Client: My target is a host attachment protein from Flavobacteriales, possibly one domain of it: MSDKKLAGLWLDGNKAVVVKNHDAQNAFKFFLCSPVKATVQHGNSNENTGNNAEQTNKIKFFKEIAHLLTNSEEVYITGPGQIQEELKSYLHDTPQFKNLKLTLDTAQQMSDEQVLEAVKSHFGE

My starting design is an antibody Fv: VH: EVQLVQSGAEVKKPGSSVKVSCKASGYTFTKYYMHWVRQAPGQGLEWIGEILPLVDITKYNQKFKDRATLTVDKSTSTAYMELSSLRSEDTAVYYCARMLRRGSYARADVWGQGTLVTVSS VL: DIQMTQSPSSVSASVGDRVTITCKASQSINNYLAWYQQKPGKSPKLLIYKANNLGSGVPSRFSDSGSGTDFTLTISSLQPEDFATYFCQQGYSPPLTFGGGTKVEIK

Here is the predicted structure of the unmutated complex.
Amino acid sequence: MSDKKLAGLWLDGNKAVVVKNHDAQNAFKFFLCSPVKATVQHGNSNENTGNNAEQTNKIKFFKEIAHLLTNSEEVYITGPGQIQEELKSYLHDTPQFKNLKLTLDTAQQMSDEQVLEAVKSHFGE
Amino acid sequence: EVQLVQSGAEVKKPGSSVKVSCKASGYTFTKYYMHWVRQAPGQGLEWIGEILPLVDITKYNQKFKDRATLTVDKSTSTAYMELSSLRSEDTAVYYCARMLRRGSYARADVWGQGTLVTVSS
Amino acid sequence: DIQMTQSPSSVSASVGDRVTITCKASQSINNYLAWYQQKPGKSPKLLIYKANNLGSGVPSRFSDSGSGTDFTLTISSLQPEDFATYFCQQGYSPPLTFGGGTKVEIK
Repeated sequence: MSDKKLAGLWLDGNKAVVVKNHDAQNAFKFFLCSPVKATVQHGNSNENTGNNAEQTNKIKFFKEIAHLLTNSEEVYITGPGQIQEELKSYLHDTPQFKNLKLTLDTAQQMSDEQVLEAVKSHFGE
Repeated sequence: EVQLVQSGAEVKKPGSSVKVSCKASGYTFTKYYMHWVRQAPGQGLEWIGEILPLVDITKYNQKFKDRATLTVDKSTSTAYMELSSLRSEDTAVYYCARMLRRGSYARADVWGQGTLVTVSS
Repeated sequence: DIQMTQSPSSVSASVGDRVTITCKASQSINNYLAWYQQKPGKSPKLLIYKANNLGSGVPSRFSDSGSGTDFTLTISSLQPEDFATYFCQQGYSPPLTFGGGTKVEIK
């Protein structure tokens, strides 16, 4: 049984599935958080306008994820592409998370239950 | 009792490939990372990579990224390590090991018996 | 990558001697260190992890100390079955890395 505040997640450009063992009634038992969904911008012929809206939506998406990670001492980040590296950079630049230990893996999309079990396996739970 | 039983020793020619198996028993195979490590004769230990059988999450030492492939067969509780484009310096004993925890306390508590792979012309 | 520098590379000792082996990490790994014992022709065996947790069946003459970057394995009174090679391993961040090993030999 860990007495550390731990979280893990899987994300792509559309959603994040977050799991943590703190901030709930059952302290130090892993649970699925409510999913975080990104706003998807439809493209148009003006690439610059589309890029600005996409960046704004991505920052909002990361900010919502970061809120769920508050008070975590260690976080395990997974995803199918490069977005987990972008989230790592966002968290690294956020003073609130300066002591946060991050570990990243590449993982194809999983069911919510598989994310839960993979996070538990990562932390040895 | 937890056991990891590896396939037998192999002699290979340079440029070929080897696939080492590791059959697990006595625990829930999908719950724990399988870790692969090698040891050249008279040398220290070198981490190759790891796989989580539940969802095939893999991570490789960058040194082996283009030549090593880790896979599992969940129905037989067997992990596999394949190393391609073999050279004489790949001669080593190859171990599988169960990882108790991957994150902050990563350690290997059960090891296979090792598989000697000899690469010679 | 976190490099693990282990010393000495070998030590000659007698039964009953106190043996000390050191391991230095290239950056802080907190206390996320494991020590393994390996006898000739055998696979490694976990001795101690997360500084102060003995592995299954490991006698109390084995202990470790340290945090951050500098770690020590101590065998308080060497026994005949302790002649082996010892490795440290950091468990903080992939890629997982090992020290070069210390061979403890009979004098």

How does it sit?

Consultant: Every structure and binding change here is computed, with no measurement to confirm it. Numbering runs sequentially along each chain, with HC for heavy and LC for light.

In CDR-H2, HC L52, L54 and V55 lie against target M110 and the helix spanning Q114 to S121. HC I57 and K59 meet target D105, the lysine through a salt bridge. CDR-H3 reaches target H122, F123 and E74, while LC Y32 and Y92 hydrogen-bond to target K4 and K101, respectively.

Client: The first mutant is HC L52V/R101T. HC L52 rests on target A118 and S121, while HC R101 touches target F123 and G124 and hydrogen-bonds to the F123 backbone. What consequence does this have for binding?

Consultant: Predicted binding becomes far weaker, with no reliable pose. The shorter side chains may fail to reach their partners, though neither edit can be blamed alone. The start remains the working design.

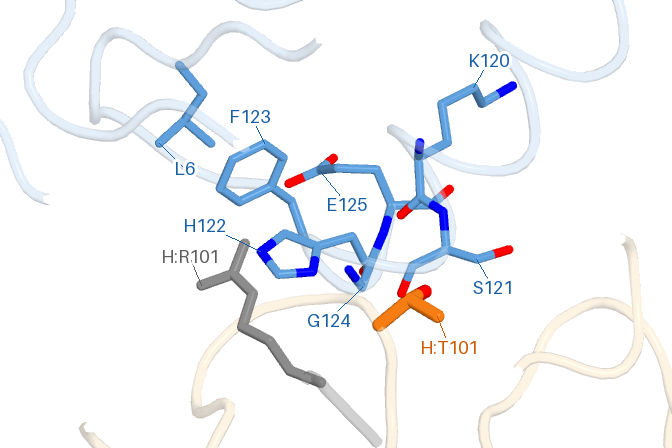
HC R101T overlaid on the earlier pose near target F123 and G124, with the old side chain gray, the new one orange and target residues blue. Here and below, any dashes link polar atoms that lie close in one sampled model; the discussion ignores those that don't recur across predictions.

Client: HC S104 hydrogen-bonds to target E74. Is HC S104G likely to make the binder stickier?

Consultant: No, predicted binding is about unchanged, and the edit is not kept. Glycine bonds to target E74 through its backbone, perhaps replacing the hydroxyl's contribution. HC R101 and R102 lose some contacts, including the latter's salt bridge to target D105, at little apparent cost.

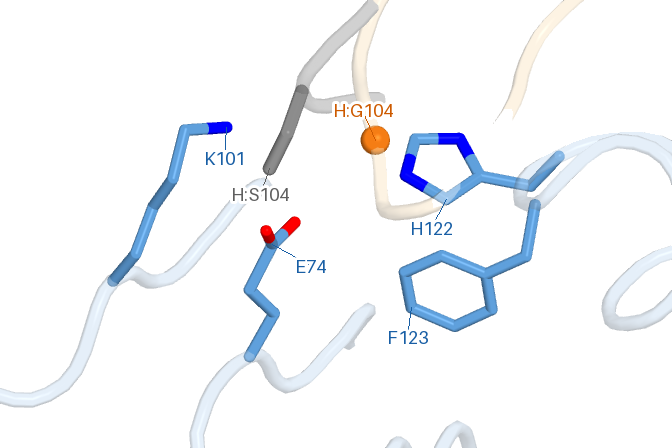
HC S104G beside target E74, K101, H122 and F123.

Client: HC Y33 hydrogen-bonds to target Y76 and touches S121. LC Y92 leans on target K101 and bonds to it through its own backbone. Does HC Y33L/LC Y92F do anything to binding at all?

Consultant: Yes, it is predicted to weaken it greatly, leaving no dependable placement, so both edits are dropped. Leucine cannot make the bond to target Y76, which may matter, but the LC edit could also contribute.

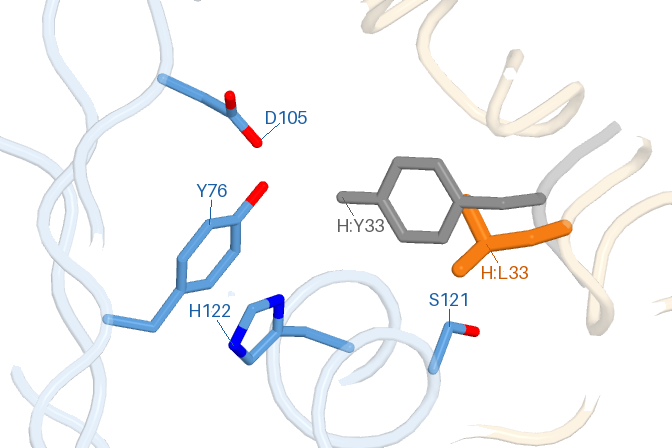
HC Y33L near target Y76, S121 and H122.

Client: HC I57 lies against target D105 and A107, and HC S104 bonds to target E74. If HC I57W/S104R were made, would it lose grip?

Consultant: Yes, its modelled grip loosens sharply, and no convincing complex forms. Arginine might seem suited to target E74, but either larger side chain could crowd the interface. The working design stays.

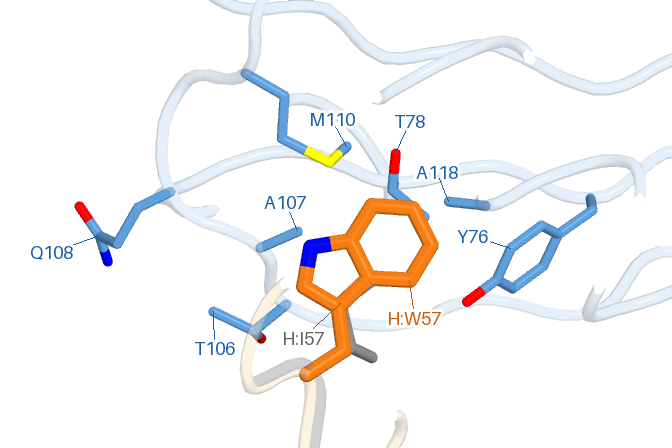
HC I57W overlaid on the earlier pose, near target Y76, A107 and M110.

Client: HC T30 has no steady target contact. HC R102 forms a salt bridge with target D105, and both touches and hydrogen-bonds to target H122. Up, down, or flat: binding after HC T30I/R102Y?

Consultant: Up, by prediction, and this becomes the working design. The tyrosine lies against target M1 and S2 and hydrogen-bonds to D3. HC Y33 and R101 now rest on target H122, while HC R101 leaves target F123 and G124. An aromatic ring with a polar tip plausibly suits the target's N-terminus, although its effect is not separated from that of HC T30I.

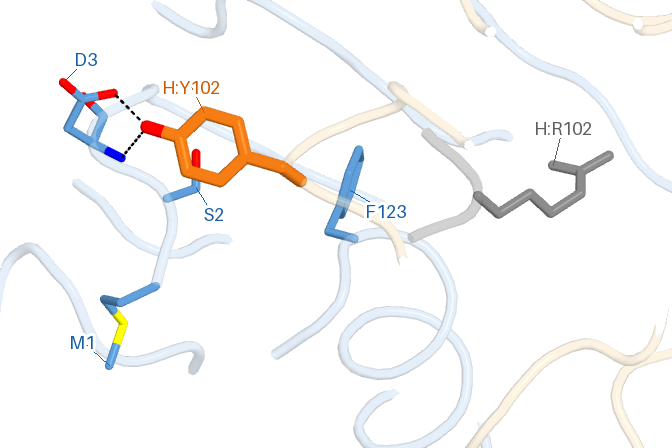
HC R102Y near target M1, S2 and D3, with the old binder overlaid on the new pose.

Client: HC G103 shares a backbone hydrogen bond with target F123, and HC R107 has no stable contact. What does HC G103M/R107W mean for binding?

Consultant: Computed binding becomes stronger, and both edits carry forward. Methionine keeps the backbone bond and settles against target K4, L6 and E74, while HC S104 gains a bond to target K101. The flexible, nonpolar side chain probably fills space that glycine leaves empty. The tryptophan makes no lasting contact but could act indirectly.

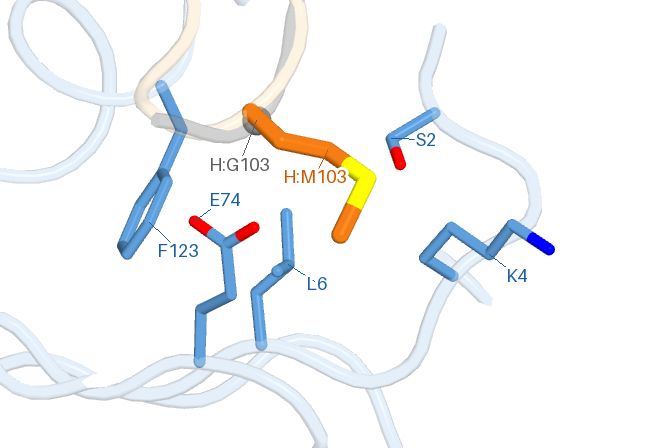
HC G103M among target K4, L6, E74 and F123.

Client: LC G91 makes no consistent contact with the target. Is LC G91L likely to make the binder stickier?

Consultant: Yes, it is predicted to be stickier, and it joins the working design. Leucine has no steady contact either, but CDR-H3 changes. HC Y102 meets target E125, and HC M103 and S104 gain backbone bonds to target G124 and F123, respectively. Some contacts with target D3, K4 and H122 go. The leucine may support the loop from within the antibody.

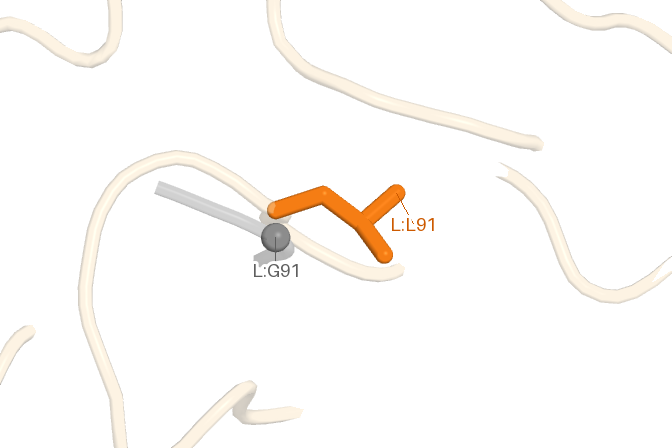
LC G91L, with no target residue close enough to be drawn.

Client: HC R101 now bonds to the backbone of target H122, and HC Y102 rests on target M1 and E125. Would HC R101K/Y102N lose grip?

Consultant: Yes, its expected grip is far looser, so it is set aside. Lysine keeps the bond to target H122, but asparagine only grazes target F123 and G124. Losing the ring's broad surface seems the likelier cause, though the edits are not separated.

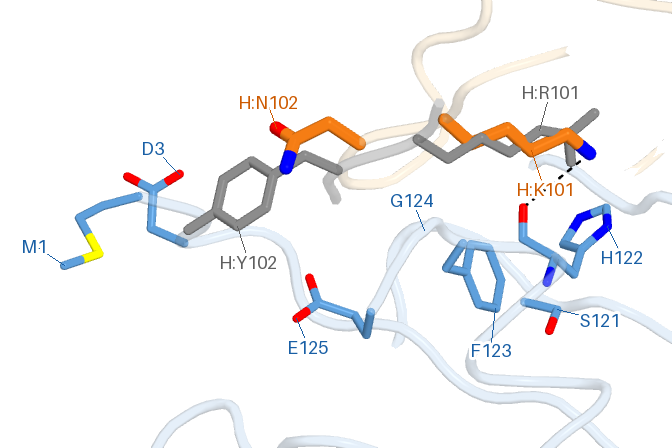
HC R101K/Y102N near target M1, H122, F123, G124 and E125.

Client: HC M103 shares backbone bonds with target F123 and G124. Is binding up, down, or flat after HC M103G?

Consultant: Far down in the prediction, so methionine stays. Glycine keeps only the bond to target F123, and its neighbours HC Y102, S104 and Y105 all lose contacts. This single reversal shows that methionine matters in the modelled working design, perhaps because glycine leaves the loop too flexible.

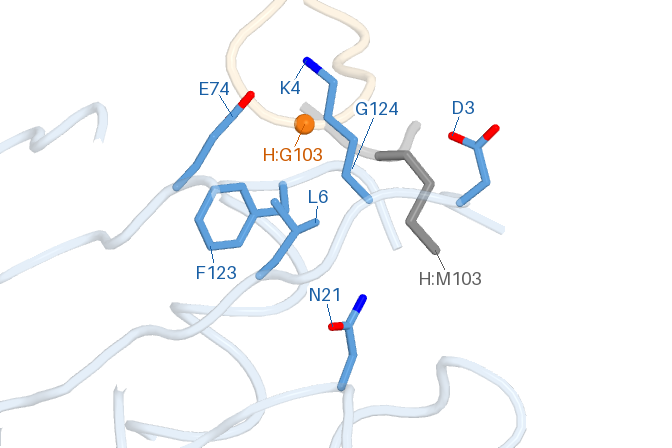
HC M103G near target K4, L6, F123 and G124.

Client: HC I57 still touches target D105 and A107, and LC Y92 still holds target K101. What consequence does HC I57V/LC Y92F have?

Consultant: Predicted binding becomes much weaker, without a trustworthy pose, and neither edit is kept. Only a methyl group and a hydroxyl are removed, and the contacts do not explain so large a drop. LC Y92F also appears in an earlier unfavorable pair, which makes it suspect without proving it responsible.

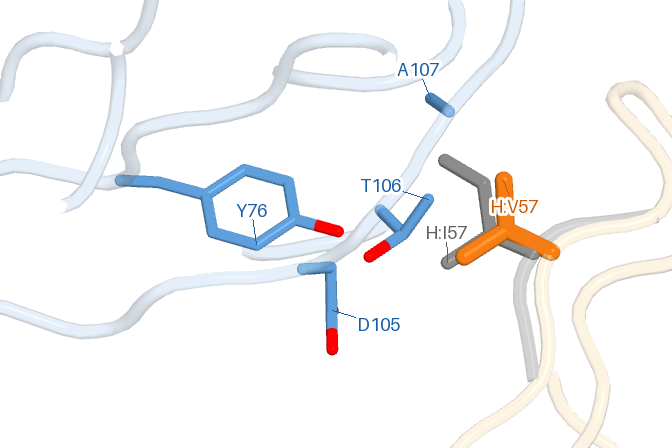
HC I57V overlaid on the earlier pose, beside target D105 and A107.

Client: HC L54 leans on target E117. HC S104 bonds to target E74 and, backbone to backbone, to target F123. Is HC L54W/S104G likely to be stickier?

Consultant: No, it is expected to be far less sticky, and it is dropped. Tryptophan touches target Q114 and E117, but HC L52 loses target A118. Glycine keeps the bond to target F123, yet this time makes none to E74. Added bulk may disturb the helix contacts, or the serine may matter more now than in the starting design.

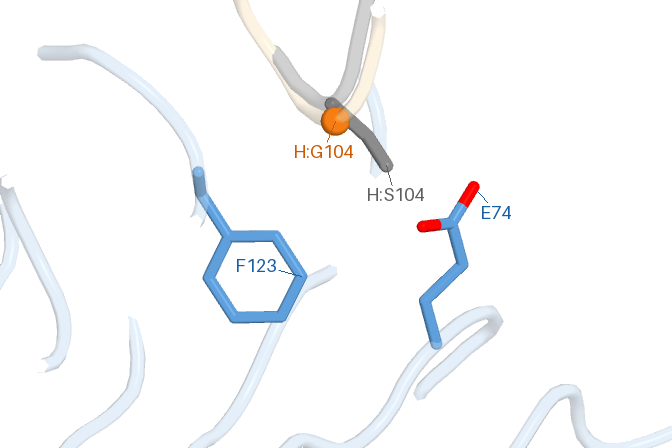
HC S104G beside target E74 and F123.

Client: HC Y33 now touches and hydrogen-bonds to target H122, and HC I57 sits on target D105 and A107. Does HC Y33P/I57L do anything to binding?

Consultant: Yes, it greatly weakens computed binding, and no reliable arrangement emerges. Proline removes the aromatic ring and hydroxyl and constrains the backbone, while leucine branches differently from isoleucine. Either might spoil the fit, and the working design stands.

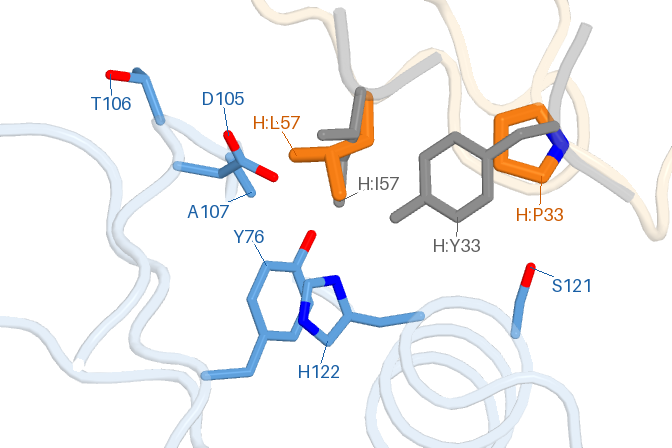
HC Y33P/I57L near target Y76, D105, A107 and H122.

Client: HC L52 nestles against target A118 and S121. If HC L52Y were made, would it lose grip?

Consultant: Yes, its predicted grip loosens severely, with no credible pose, so leucine stays. The helix probably lies too close here to admit a tyrosine ring.

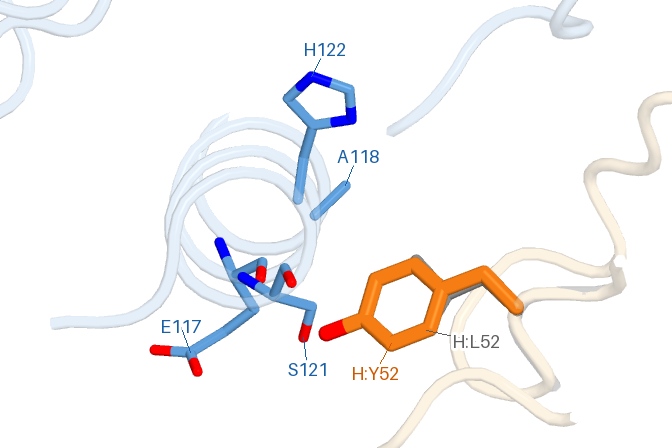
HC L52Y overlaid on the earlier pose, near target E117, A118, S121 and H122.

Client: HC S104 bonds to target E74 and F123, while LC N53 just brushes target M1. Up, down, or flat after HC S104W/LC N53L?

Consultant: Far down, as modelled, with no settled placement, so neither edit is adopted. Tryptophan may be too large for the serine's site, as arginine may be, but each comes paired with another edit.

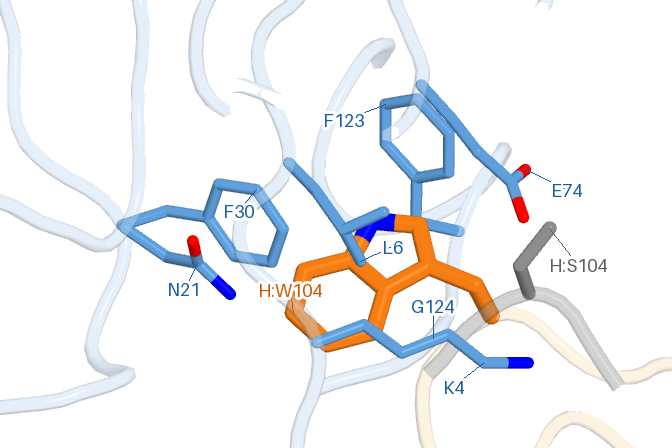
HC S104W overlaid on the earlier pose, among target K4, L6, E74 and F123.

Client: Which design comes out best overall?

Consultant: The one carrying HC T30I/R102Y/G103M/R107W and LC G91L. It is predicted to bind far better than the start, with a confidently modelled interface.

Its sequence is: VH: EVQLVQSGAEVKKPGSSVKVSCKASGYTFIKYYMHWVRQAPGQGLEWIGEILPLVDITKYNQKFKDRATLTVDKSTSTAYMELSSLRSEDTAVYYCARMLRYMSYAWADVWGQGTLVTVSS VL: DIQMTQSPSSVSASVGDRVTITCKASQSINNYLAWYQQKPGKSPKLLIYKANNLGSGVPSRFSDSGSGTDFTLTISSLQPEDFATYFCQQLYSPPLTFGGGTKVEIK

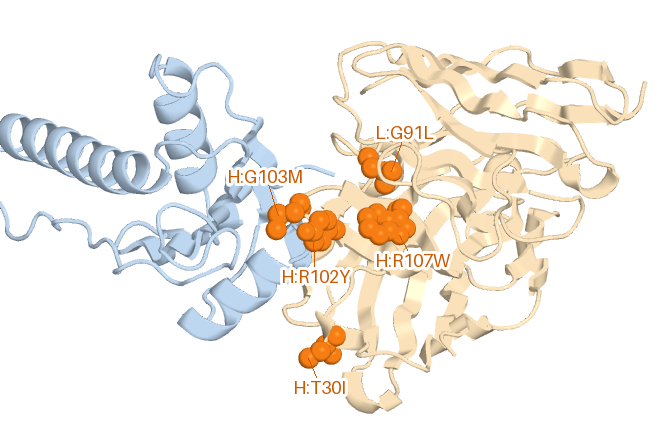
The whole final complex, with the target pale blue, the binder pale orange and side chains that differ from the start as orange spheres.

Client: So what does this target want from a binder?

Consultant: The predictions favor medium-sized aliphatic side chains at HC 52, 54, 55 and 57, against the target's last helix and the stretch before it. Beside them, the favored design keeps HC K59 paired with target D105 and HC Y33 on target H122.

In CDR-H3, they favor tyrosine at HC 102, against both target termini, and methionine at HC 103. A small, polar serine at HC 104 reaches target E74, while the loop's backbone pairs with target F123 and G124. LC L91 appears to help indirectly, and LC Y32 and Y92 cover target K4, E74 and K101.

The clearest things to avoid are tyrosine at HC 52 and glycine at HC 103. Less certainly, because the evidence comes from paired edits, the predictions discourage bulk at HC 54 or 104, shortening HC L52, and replacing HC Y33, I57, R101, Y102 or LC Y92.